Q: What surface of the target does this nanobody cover?

A: It covers a patch of loops and adjoining helix on a thiol-disulfide isomerase from Bacteroidota, where aromatic and other nonpolar side chains lie among arginines and exposed backbone. All structures and outcomes here are computed rather than measured, from predicted complexes scored where the chains meet.

Q: The target's sequence is: MKKIIFSTVLLFSLAMAHGQTVFQQAQNEAKQTHKLILLSFSGSDWCVPCIRMHKSFFENPEFKKTADSLLVLVNADFPRNRKNQLDGNIKKQNEALADKYNPQGAFPYTLLLDENGTPLKIWSGMPDEAVEDWIKEIVTVYDKKYRNE

The starting nanobody, numbered sequentially rather than by an antibody scheme, is: QLQLQESGPGLVKPSETLSLTCTVSGGSVSSDDYYWGWIRQPPGKGLEWIGDIYYFGNAYYNPSLENRVTISVDTSKNQFSLKLSSVTAADTAVYYCARLLPSFRIGGGIDVRGQGTLVTVSS

Predicted structure:
Amino acid sequence: MKKIIFSTVLLFSLAMAHGQTVFQQAQNEAKQTHKLILLSFSGSDWCVPCIRMHKSFFENPEFKKTADSLLVLVNADFPRNRKNQLDGNIKKQNEALADKYNPQGAFPYTLLLDENGTPLKIWSGMPDEAVEDWIKEIVTVYDKKYRNE
Amino acid sequence: QLQLQESGPGLVKPSETLSLTCTVSGGSVSSDDYYWGWIRQPPGKGLEWIGDIYYFGNAYYNPSLENRVTISVDTSKNQFSLKLSSVTAADTAVYYCARLLPSFRIGGGIDVRGQGTLVTVSS
């Protein structure tokens, strides 16, 4: 009886994960772990300001530490090189995210969302501030949502 | 005050090459943040992206045209150009040059556009 219940719960969880979009999986993870979602739109192999933002902000060690603790990262990528083309299902998911969150299709474009997909903060283009101040903004939004600070 | 001006023949015979030049004034084609592109609008239809180029990078073209199109930049003249070979009546359109911001949507990244030039393909 316990083995059947355990198997049923595991199968249900696996089926939901396989049947869900990347963004729906991120929402579930954010809810379960008390995190925010950082949704980024980029052209990873051609968009010059996107590449600069990746190197200066997303690769920063303090950002990675903050993201590990506070965020679920979702990158909606739009590559141009044929060798980097995404699976058709993932491409459609990224297009649907852009229709909802980035209708002008601008790059780079970054949103901090709650677990319901509600925008809490938006950066259009590369942020003007230093990466340390950008991280502090993210932490401030998180603390307001989850720590009442 | 960046301005873009298209120049070139308004009439091209079938099977010949359509050739247009865009002269950039009030700014430089040598920009790290912008792409330079060509867009056209056939009579009674929407905008069609032809292609774009970063001044140091490779050009990217609409797959439906890529076998017939070349875009190039001349930084010494502050110009970029379009060549479209083997034209037919279907290539009759208003052609625009544009400064583009990075975007995945045709027409969504136009930052500055020229006034456009009608090119008619006719015998």

The first design puts proline in place of Ala59, in the binder's CDR2. What happens?

A: Ala59 has no consistent contact with the target. The swap brings a predicted gain, and this design becomes the current lead. Proline makes no lasting contact either, so contacts don't explain the result, though its ring may stiffen the backbone.

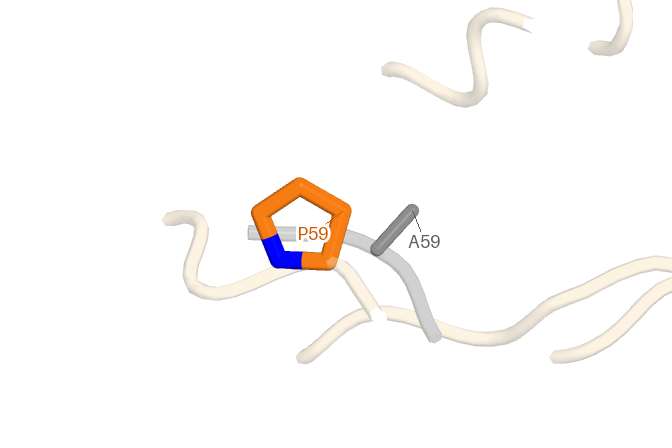
Proline in place of Ala59, with the old side chain gray and the new one orange; target residues, blue in close-ups, are too distant to appear. These views use one predicted model apiece and draw its polar contacts as dashes; only those that persist from model to model count as bonds in the text.

Q: What about tyrosine in place of Asp32, in CDR1?

A: Asp32 rests against the target's Val48 and forms a salt bridge with its Arg52. Computed binding goes down sharply, so aspartate stays. The variant cannot be placed reliably on the target; possibly the ring is too bulky here.

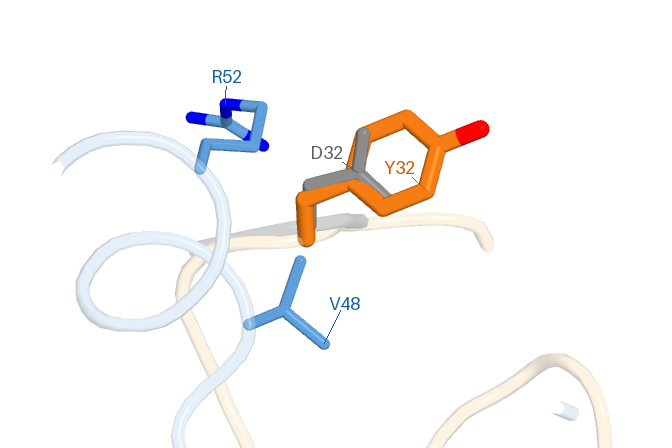
Tyrosine in place of Asp32, laid onto the earlier pose beside target Val48 and Arg52.

Q: And tyrosine in place of Phe104, in CDR3?

A: Phe104 lies against the target's Phe78, Ala98, Gly105 and Phe107. Predicted binding is about level, and the lead keeps phenylalanine. Tyrosine meets the same residues, with a backbone hydrogen bond to Gly105, so its hydroxyl seems to add little.

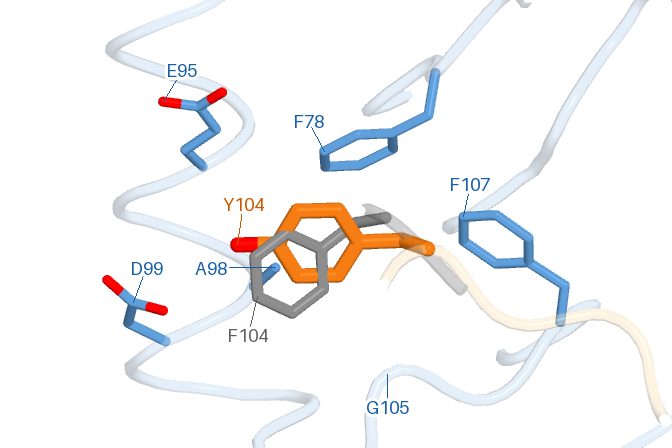
Tyrosine in place of Phe104, among target Phe78, Ala98, Gly105 and Phe107.

Q: What comes of phenylalanine in place of Tyr35 together with proline in place of Ile106?

A: Tyr35, in CDR1, leans on the target's Trp46, while Ile106, in CDR3, has no regular partner on the target. This design is predicted to bind better, and both swaps carry forward. Phe35 still meets Trp46, and Pro106 gains no stable contact. Shedding the hydroxyl or stiffening CDR3 could help, but neither swap can be credited alone.

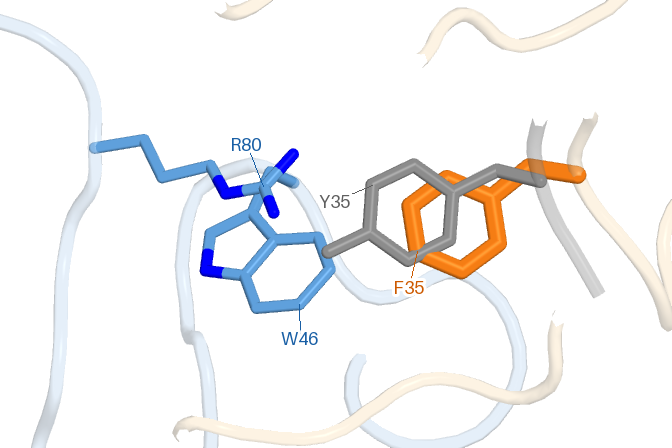
Phenylalanine in place of Tyr35, with target Trp46 and Arg80.

Q: How does isoleucine in place of Phe104 fare?

A: The ring touches the target's Phe78, Ala98, Gly105 and Phe107, and the residue's backbone hydrogen-bonds to that of Gly105. Computed binding goes up, making this the current lead. Ile104 loses the Ala98 contact and keeps the rest. A branched nonpolar side chain may fit this patch more comfortably than either aromatic ring.

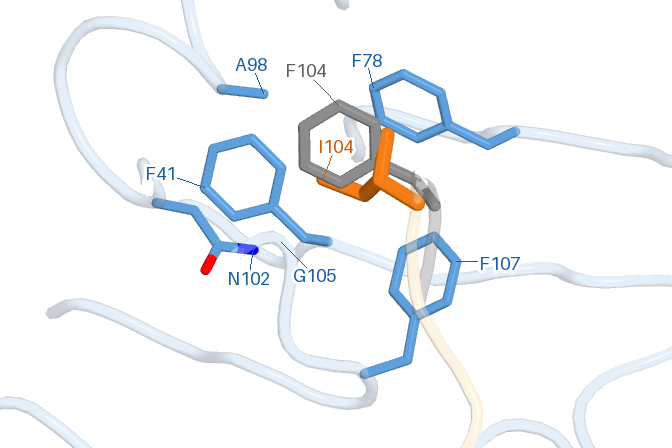
Isoleucine in place of Phe104, near target Phe78, Ala98, Gly105 and Phe107.

Q: What does arginine in place of Tyr60 do, in CDR2?

A: Tyr60 lies along the target's Arg80. The result is a large predicted loss, and tyrosine stays. No dependable pose emerges, but a positive charge beside Arg80 would plausibly be repelled.

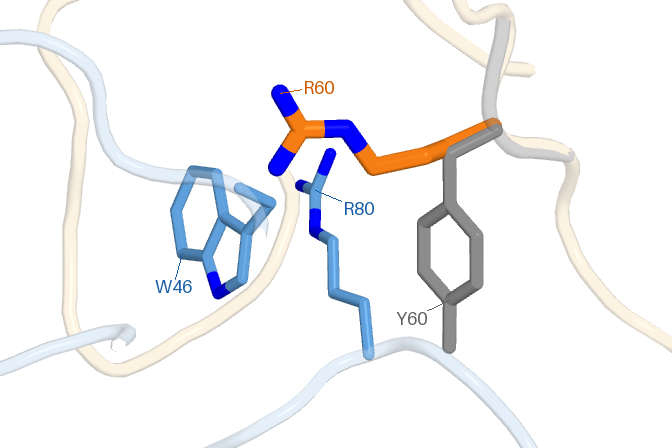
Arginine in place of Tyr60, laid onto the earlier pose beside target Trp46 and Arg80.

Q: And phenylalanine in place of Tyr60?

A: The tyrosine's partner is again target Arg80. Computed binding hardly moves, so the lead stands. Phe60 touches Arg80 along with the target's Trp46 and Asn81, suggesting that the ring serves without its hydroxyl.

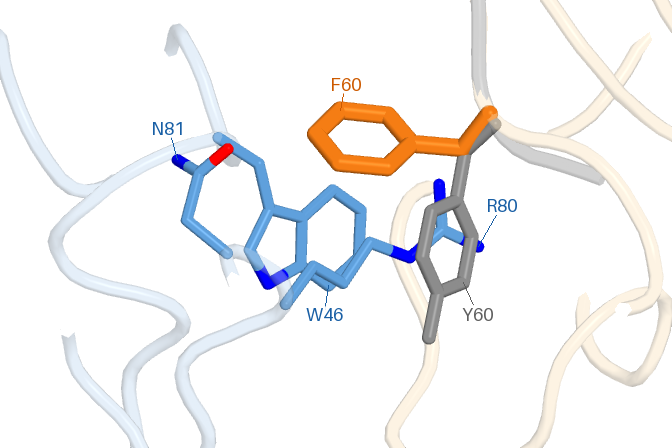
Phenylalanine in place of Tyr60, with target Trp46, Arg80 and Asn81.

Q: What about aspartate in place of Phe35 along with isoleucine in place of Tyr54?

A: Phe35 contacts the target's Trp46. Tyr54, in CDR2, sits against the target's Val48 and hydrogen-bonds to its backbone. The design is far inferior by the score, and neither swap is kept. Its placement is too uncertain to show contacts. A charge against tryptophan could be costly, as could losing tyrosine's ring and hydrogen bond, but this design cannot separate the two.

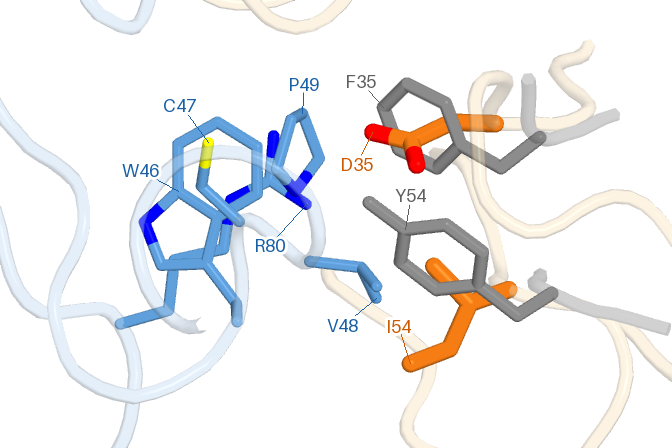
Aspartate in place of Phe35 and isoleucine in place of Tyr54, near target Trp46, Val48 and Arg80.

Q: What happens with leucine in place of Phe35?

A: Phe35 rests on target Trp46 in the current lead. There is a predicted gain, and leucine is carried forward. It has the same partner, so the contacts alone give no reason; perhaps a smaller nonpolar side chain settles more easily against the tryptophan.

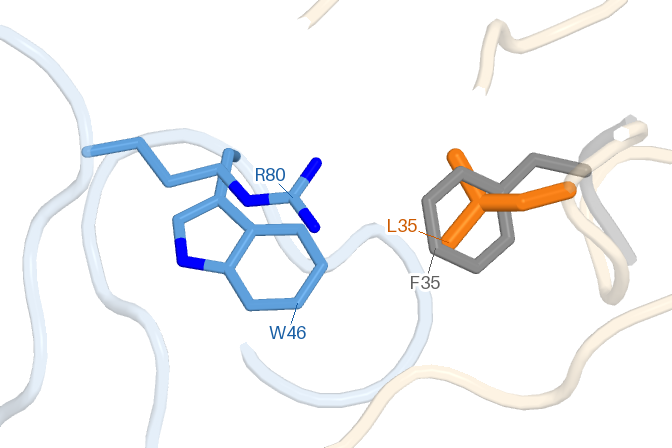
Leucine in place of Phe35, with target Trp46 and Arg80.

Q: And alanine in place of Pro102, in CDR3?

A: Pro102 nestles among the target's Trp46, Cys47, Pro49 and Phe107. The two designs are roughly tied by the score, and proline remains. Alanine keeps all those contacts but Pro49, so a small nonpolar residue appears sufficient.

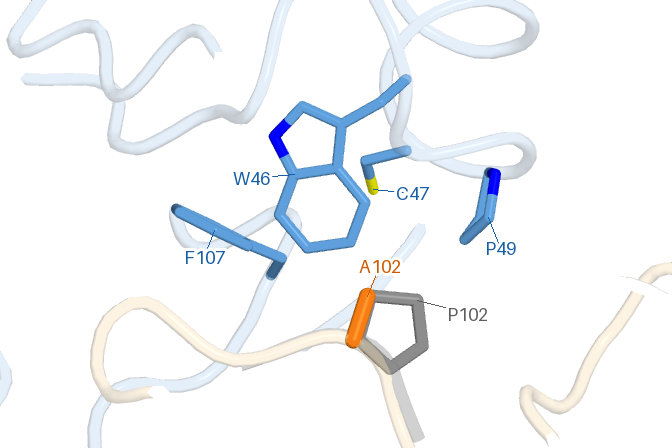
Alanine in place of Pro102, among target Trp46, Cys47, Pro49 and Phe107.

Q: With Leu35 now in the binder, what does phenylalanine in place of Tyr60 do?

A: Tyr60 still lies against target Arg80. Predicted binding is essentially unchanged, and the lead retains tyrosine. This time Phe60 contacts only Arg80, and the hydroxyl again looks dispensable.

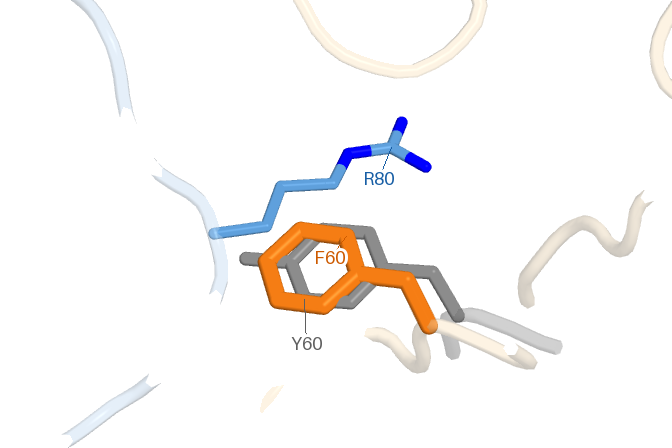
Phenylalanine in place of Tyr60, beside target Arg80.

Q: How about isoleucine in place of Tyr60?

A: This replaces the ring that meets target Arg80. The design is predicted to bind far worse and is set aside. Ile60 still touches Arg80, and the binder's framework Glu66 gains a salt bridge to target Arg82, so a tally of partners doesn't explain the loss. Since phenylalanine is tolerated while arginine and isoleucine are not, Arg80 probably favors an aromatic face against its flat, charged end.

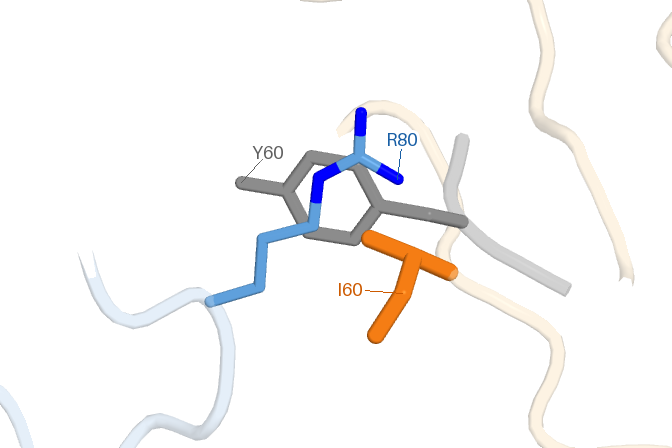
Isoleucine in place of Tyr60, beside target Arg80.

Q: What follows from tyrosine in place of Leu35, restoring the starting residue?

A: Leu35 sits against target Trp46. Computed binding goes down, so leucine stays. Tyrosine keeps that contact and adds a hydrogen bond to target Arg80, while binder Glu66 gains a salt bridge to target Arg82. Extra polar contacts need not pay, since the groups forming them must give up water. Leucine outscores both aromatic residues here, which suggests that fit matters more.

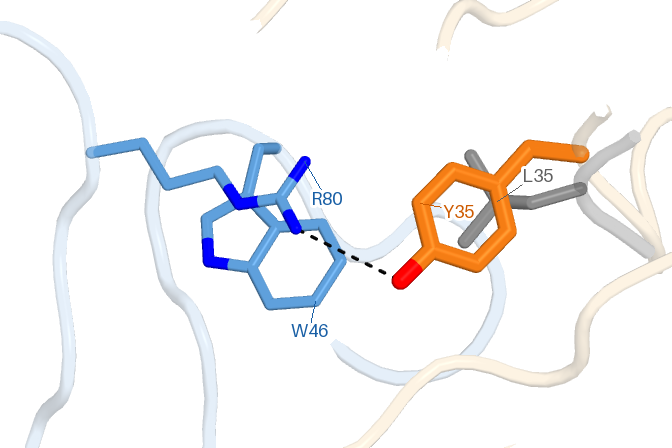
Tyrosine in place of Leu35, with target Trp46 and Arg80.

Q: And serine in place of Tyr54?

A: Tyr54 presses on the target's Trp46 and Val48 and hydrogen-bonds to the Val48 backbone. The predicted loss is large, leaving the lead as it is. Ser54 holds no lasting contact, although binder Asp32 now settles against Val48. Serine is probably too short to supply either the packing or the hydrogen bond.

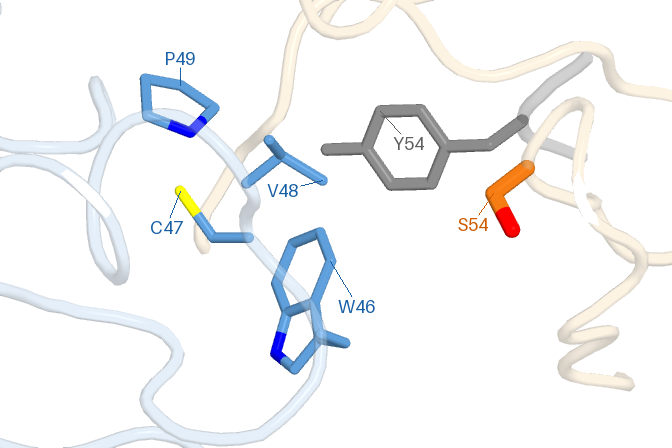
Serine in place of Tyr54, near target Trp46, Cys47, Val48 and Pro49.

Q: What about serine in place of Asp32?

A: In the current lead, Asp32 only grazes the target's Val48, Pro49 and Arg52. Computed binding stays about the same, and aspartate is retained. Serine brushes Val48 and Arg52. The charge seems to matter little in this lead, so the earlier loss with tyrosine may reflect bulk.

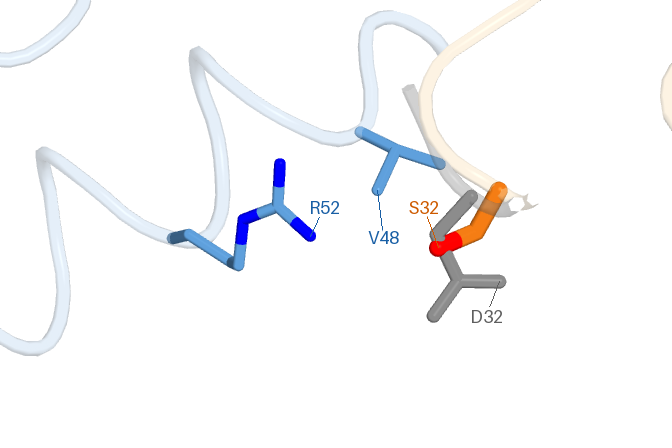
Serine in place of Asp32, with target Val48 and Arg52.

Q: Which design is best overall?

A: It has leucine in place of Tyr35, proline in place of Ala59, isoleucine in place of Phe104 and proline in place of Ile106. It is predicted to bind far better than the start, with a confidently modelled interface.

Its sequence is: QLQLQESGPGLVKPSETLSLTCTVSGGSVSSDDYLWGWIRQPPGKGLEWIGDIYYFGNPYYNPSLENRVTISVDTSKNQFSLKLSSVTAADTAVYYCARLLPSIRPGGGIDVRGQGTLVTVSS

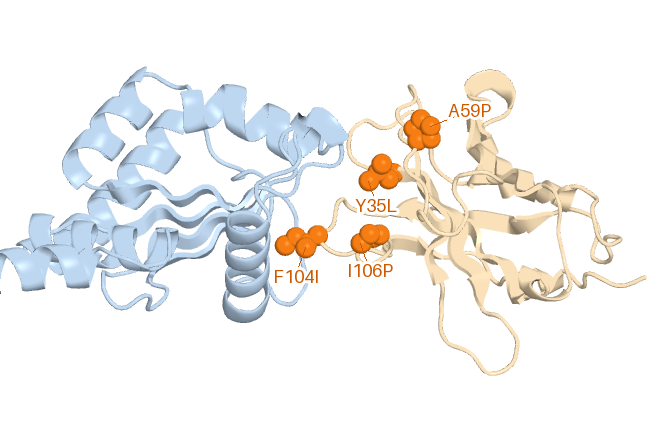
The whole final complex, with the target pale blue, the binder pale orange and the side chains that differ from the start as orange spheres.

Q: What does this target want from a binder?

A: The predictions favor branched nonpolar side chains at two binder positions: leucine at 35 against target Trp46, and isoleucine at 104 against target Phe78 and Phe107. They also favor tyrosine at 54, reaching target Trp46 and Val48, and an aromatic ring at 60 against target Arg80. Proline or alanine serves at 102. Proline at 59 helps without a steady contact, while proline at 106 is never tested alone.

Around this core, binder Asp33 and Asp52 form salt bridges with target Arg52 and Arg80 respectively, and binder Ser103 and Ile104 hydrogen-bond to the backbone of target Gly105, though no swap isolates those links. The predictions argue against tyrosine at binder position 32 or 35, serine at 54, arginine or isoleucine at 60, and aspartate at 35 combined with isoleucine at 54.